Target, the OCT domain of the GTPase Obg from Pseudothermotoga lettingae: TKIEERFDFEIKKTQDGFEICGEQIDKWLSRYSLEQKDALERFLDTLERNGLSEKLKQMGAHDGDTVWIGQYSFEYKE

Starting antibody Fv: VH: QVQLVQSGAEVKKPGASVKVSCKASGYTSTSYAINWMRQAPGQGLEWMGWIYASTGATTYADKFQGRVTFTLDTSISTAYMELSRLRSDDTAVYYCARVRRGLFAGVFDYWGQGTLVTVSS VL: DVVMTQSPLSLPVTLGQPASISCRSSQSLLTEKGNNYLHWYLQKPGQSPQLLIYLVSKRASGVPDRFSGSGSGTDFTLKISRVEAEDVGVYYCMQDSFLPYTFGQGTKLEIK

The site combines a charged helical face (K37, D38, E41, R42, D45), strands carrying W68 and S73, and a hydrophobic patch of L40, L44 and F74. VL initially covers the charges, while VH meets the strands and the patch.

Antibody residues are marked VH or VL and numbered sequentially along each chain; unmarked residues are the target's. All structures and binding effects here are computed estimates, untested by experiment.

Step 1 makes VH G102D, VH L103P and VL S97N. Both VH residues hydrogen-bond to S73, the leucine also rests against L44 and F74, and the serine bonds to K37's backbone. Are these substitutions worth keeping?

Result: Not especially; predicted binding barely changes, and the start remains the current lead. The antibody shifts and loses its backbone pairing with S73, plausibly in part because proline lacks an amide hydrogen. New bonds from VH Y27 and VH S29 to E19 may compensate.

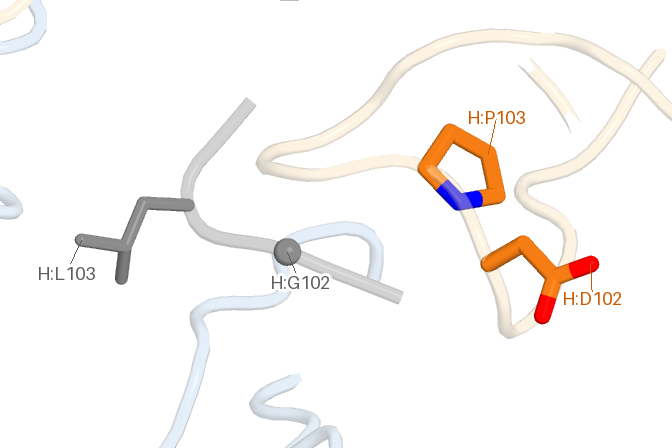
VH L103P and VH G102D, with the old binder overlaid on the new pose, old side chains gray and new ones orange; target residues, blue elsewhere, are too distant to draw. These views use one predicted model apiece and draw its polar contacts as dashes; the description keeps to bonds found in a majority of the models.

Step 2 tries VH S29Y, VH S31Y and VL Y37K. VH S29 has no steady partner, VH S31 touches W68, and VL Y37 lies against K37 and hydrogen-bonds to E41. What is the impact on binding?

Result: Negative, the prediction suggests. No reliable pose emerges, so the cause is uncertain, though a lysine beside K37 could be repelled.

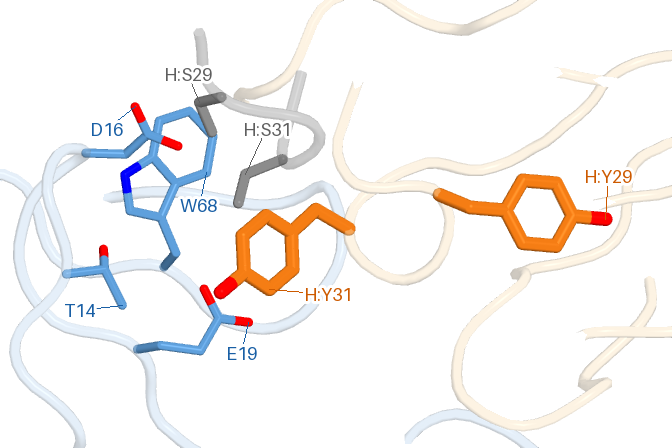
VH S31Y and VH S29Y with T14, D16, E19 and W68.

Step 3 brings VH S31N, VH F104L and VL L99S. The old residues respectively touch W68, graze K37 and lean on E35. Does this variant hold on more tightly?

Result: Seemingly yes, by a large predicted margin, and it becomes the current lead. VH L104 nestles against L40 and L44 and pairs with S73's backbone. VH N31 adds a bond to T14, VH Y52 and VH S54 reach E19, and VL S99 only brushes E35. Leucine may fit the patch where a rigid ring cannot, though the substitutions share the credit.

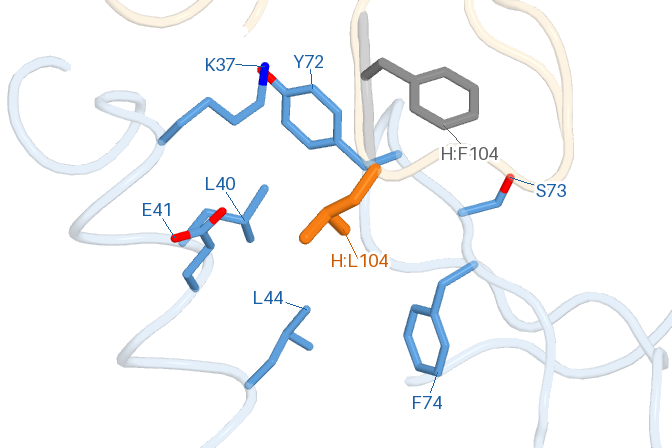
VH F104L with L40, L44, S73 and F74.

Step 4 makes VH N31S, VH L104T and VL S97Y. The asparagine contacts T14 and W68, the leucine L40, L44 and S73, and the serine K37's backbone. Keep it or drop it?

Result: Drop it; predicted binding suffers. In a shifted pose, VL Y97 gains contacts with Q36 and D38, but VH T104 leaves the patch. Short, polar threonine probably cannot replace the leucine's hydrophobic contact.

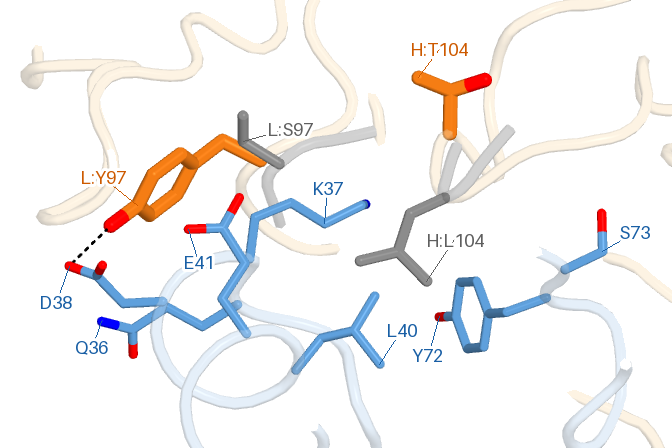
VL S97Y and VH L104T with Q36, K37, D38, L40 and S73.

Step 5 tries VH V99I, VH L103P and VL S99L. The valine grazes Q71, the leucine pairs with S73's backbone, and the serine brushes E35. Would these be worth adopting?

Result: No, predicted binding declines sharply. VL L99 engages E35 and VH P103 meets F74, but the pose moves, losing bonds to S73, T14 and D16. Proline again disrupts the pairing, perhaps with less compensation than in step 1.

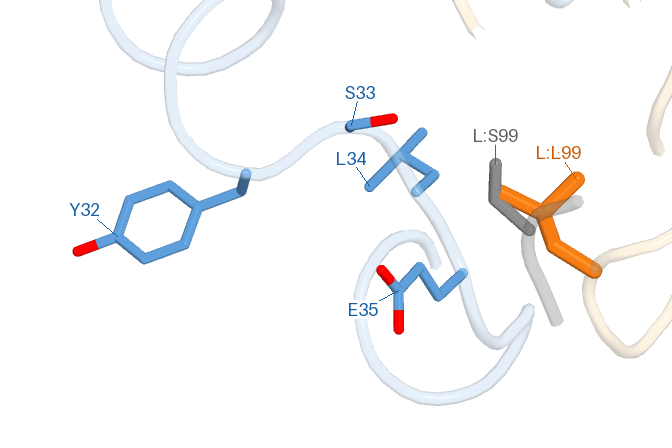
VL S99L beside target Y32, S33, L34 and E35.

Step 6 combines VH S29N, VL D96Y and VL S99F. VH S29 bonds to D16, VL D96 forms a salt bridge with K37, and VL S99 skims E35. How does binding respond?

Result: Very negatively, by prediction, with no dependable pose. Removing the negative charge that pairs with K37 is a plausible cause.

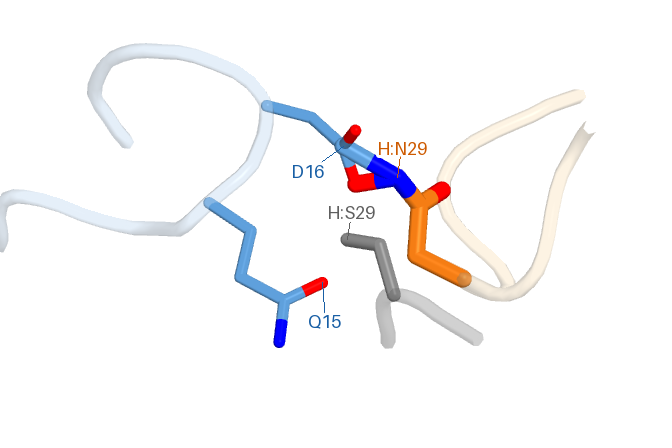
VH S29N with Q15 and D16.

Step 7 makes VH A33N, VL E32R and VL F98G. The alanine touches Q71, the glutamate bonds to D38 through its backbone and bridges to R42, and the phenylalanine covers Q36. Is the grip tighter?

Result: Seemingly not; the modelled grip loosens greatly, and the placement is uncertain. Arginine facing R42 could turn attraction into repulsion, while glycine offers Q36 no side chain.

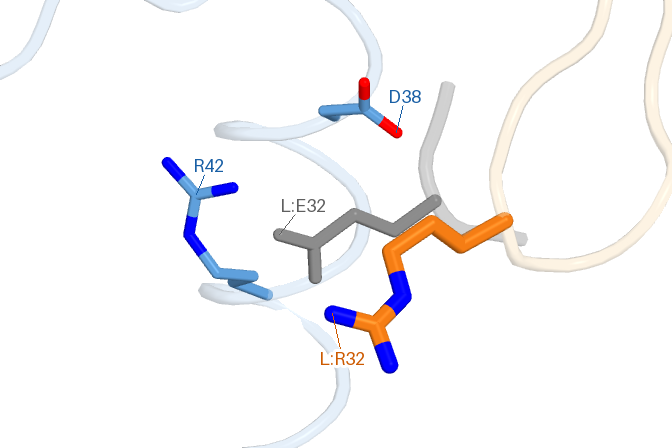
VL E32R with D38 and R42.

Step 8 tries VH G102L, VH L104F and VL S99L. Both VH residues bond to S73, the leucine also sits against L40 and L44, and the serine grazes E35. Would you keep this variant?

Result: Drop it; expected binding suffers badly. There is no trustworthy pose, but two bulkier side chains may crowd the loop near S73.

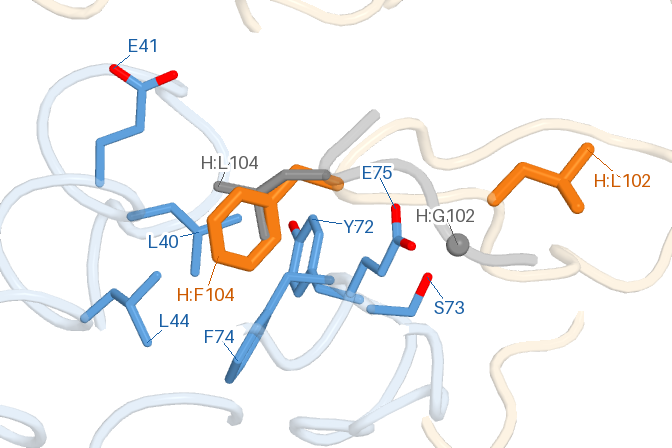
VH L104F and VH G102L with L40, L44, S73 and E75.

Step 9 brings VH N31M, VL T31H and VL K33R. The asparagine bonds to T14, the threonine tucks against K37 and D38 while bonding to E41, and the lysine bridges to D45. Is this set worth keeping?

Result: No, predicted binding falls steeply, and no clear pose forms. Arginine preserves the charge, so histidine's bulk in the threonine's snug position is one suspect.

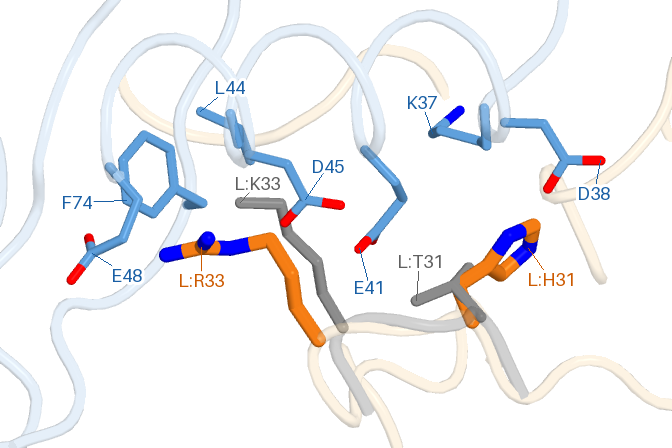
VL T31H and VL K33R with K37, D38, E41 and D45, the old binder overlaid on the new pose.

Step 10 makes VH V99K, VH G106N and VL S97A. The valine skims Q71, the glycine skims K37 and Y72, and the serine bonds to K37's backbone. How would you describe the impact?

Result: Slightly positive in the prediction, making this the current lead. VL A97 keeps the backbone bond, which needs no hydroxyl. The new VH residues only brush the target around Q71 and Y72, and VH N31 loses T14, so contacts don't explain the gain.

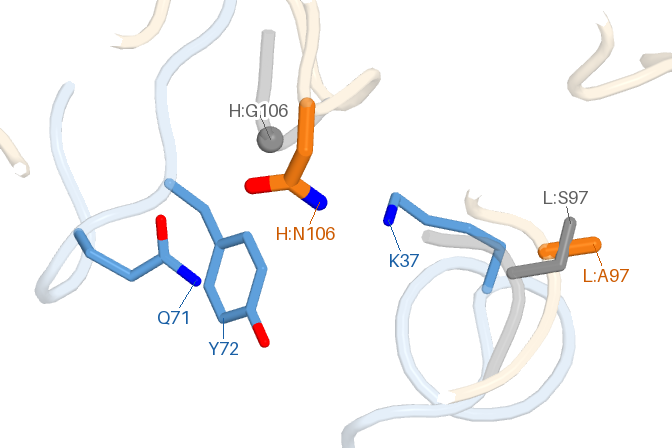
VL S97A and VH G106N with K37, Q71 and Y72.

Step 11 tries VH L104S, VL E32N and VL F98L. The leucine now contacts L40, L44 and F74, the glutamate sits by D38, and the phenylalanine touches Q36. Does it hold on more tightly?

Result: Seemingly not; its predicted grip loosens. The D38 bond and Q36 contact survive. VH S104 still pairs with S73 but gives up the patch, suggesting that backbone bonding alone is not enough.

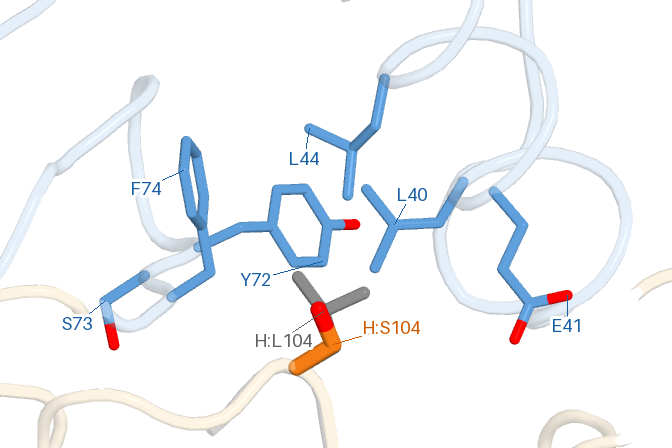
VH L104S with L40, L44, S73 and F74.

Step 12 combines VH N31S, VH Y52F and VL F98Y. The asparagine touches W68, the tyrosine lies on G70 and Q71 and bonds to G70's backbone, and the phenylalanine meets Q36. Keep or drop?

Result: Either way; predicted binding hardly shifts, and the current lead stays. Lacking a hydroxyl, VH F52 loses the G70 bond but gains W68. New bonds from VH S31 to E19 and VL Y98 to E35 may help balance the loss.

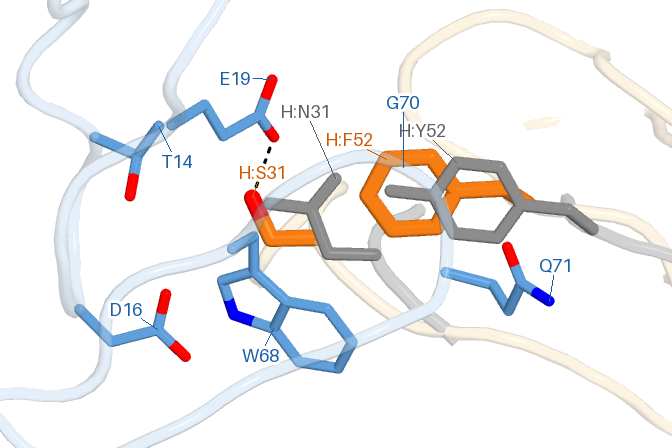
VH Y52F and VH N31S with E19, W68, G70 and Q71.

Step 13 makes VH L104F, VL D96E and VL F98H. The old residues respectively fill the patch, bridge to K37 and touch Q36. Would adopting these pay off?

Result: No, computed binding declines heavily, without a reliable pose. The first two substitutions preserve chemistry but add size, so fit may matter as much as residue class.

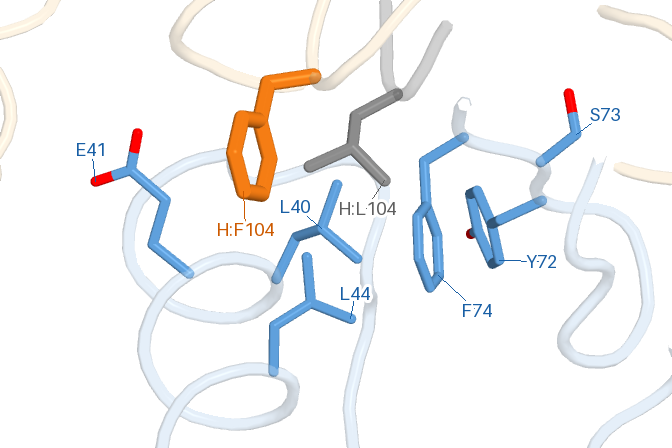
VH L104F with L40, L44 and F74.

Step 14 tries VH R100H, VL E32R and VL F98Y. The arginine has no steady partner, the glutamate's backbone bonds to the like-charged D38, and the phenylalanine meets Q36. What is the effect on binding?

Result: Negative, as modelled. VL R32 gains a salt bridge to D38 but presses against positive R42, and VH Y52 loses its G70 bond. Those costs may outweigh the new bridge.

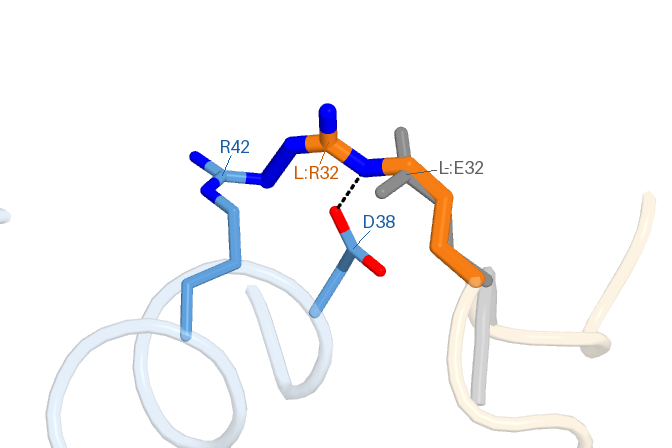
VL E32R with D38 and R42.

Step 15 brings VH S54G, VH K99I and VH R100K. Only the lysine touches the target, lightly, at Q71, Y72 and S73. Does the grip tighten?

Result: Seemingly not; the predicted grip stays similar, and the current lead stands. The replacements make glancing contact at most, which may be why little changes.

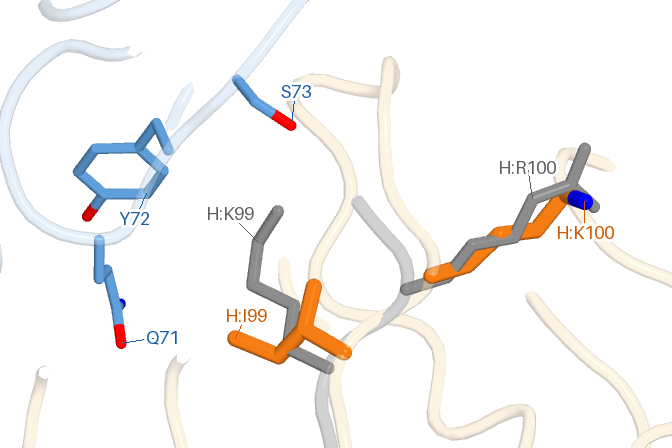
VH K99I and VH R100K with Q71, Y72 and S73.

Step 16 makes VH N31L, VH R101H and VL T31H. Both VH residues touch W68, the arginine also bridges to D16 and bonds to T66, and the threonine bonds to E41. Keep this one or drop it?

Result: Drop it; predicted binding suffers greatly, and the pose is unresolved. Histidine lacks arginine's reach and dependable charge, and VL T31H may crowd the helix, as suspected in step 9.

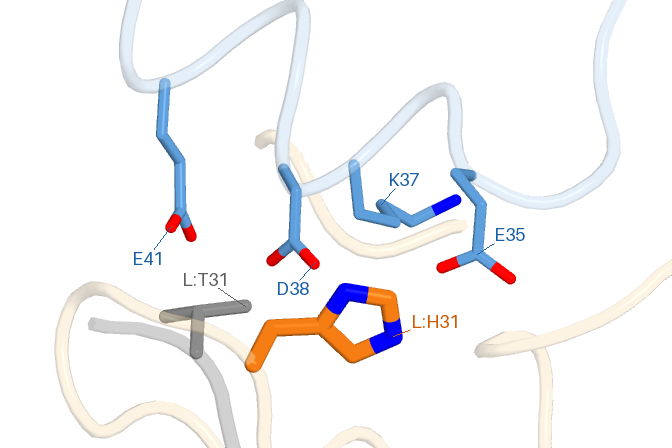
VL T31H with E35, K37, D38 and E41.

Step 17 tries VH Y32H, VH S54K and VH L103T. The first two lack steady contacts, while the leucine pairs with S73's backbone. Are these worth keeping?

Result: Yes, predicted binding improves, giving a new current lead. VH H32 meets W68, VH K54 bridges to E19, and VH T103 preserves the pairing. VL E32 regains its R42 bridge, while VH R101 loses its bridge to D16. Matching E19's charge plausibly helps, though no substitution is tested alone.

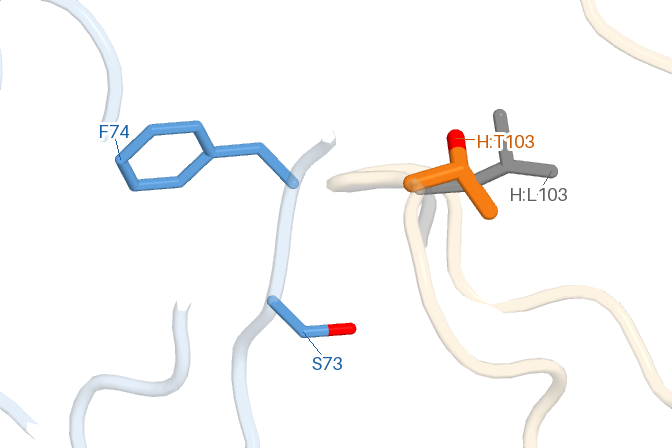
VH L103T with S73 and F74.

The best design carries steps 3, 10 and 17 and is predicted to bind far better than the start: VH: QVQLVQSGAEVKKPGASVKVSCKASGYTSTNHAINWMRQAPGQGLEWMGWIYAKTGATTYADKFQGRVTFTLDTSISTAYMELSRLRSDDTAVYYCARKRRGTLANVFDYWGQGTLVTVSS VL: DVVMTQSPLSLPVTLGQPASISCRSSQSLLTEKGNNYLHWYLQKPGQSPQLLIYLVSKRASGVPDRFSGSGSGTDFTLKISRVEAEDVGVYYCMQDAFSPYTFGQGTKLEIK

Its confidently modelled complex includes VH substitutions S31N, Y32H, S54K, V99K, L103T, F104L and G106N, and VL substitutions S97A and L99S.

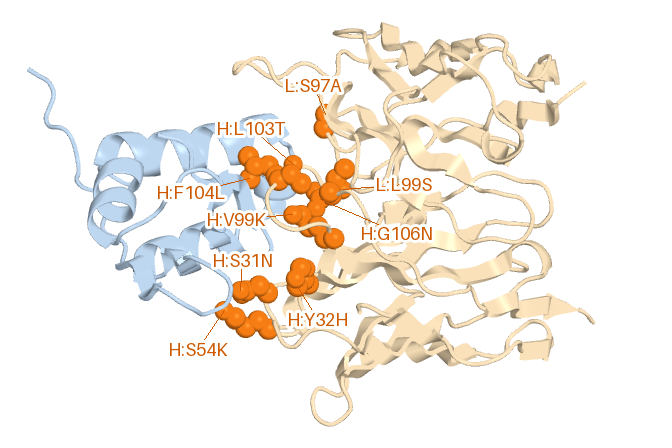
The final complex, target pale blue and binder pale orange, with side chains that differ from the start as orange spheres.

On VH, the predictions favor leucine at 104 against L40, L44 and F74, with the backbone of VH 102–104 bonded to S73. Around that core, they favor VH H32 and VH R101 against W68, an aromatic ring at VH 52 over G70 and Q71, and a positive VH 54 near E19.

On VL, they favor hydrogen bonds to E41 from VL T31, VL N35 and VL Y37, plus complementary charges: VL D96 for K37, VL E32 for R42 and VL K33 for D45.

Because substitutions come in groups, the cautions are inferences. The predictions argue against aromatic or small polar residues at VH 104, larger residues at VL 31 or VL 96, and positive charge at VL 32 or VL 37. Variants with proline at VH 103 are neutral at best.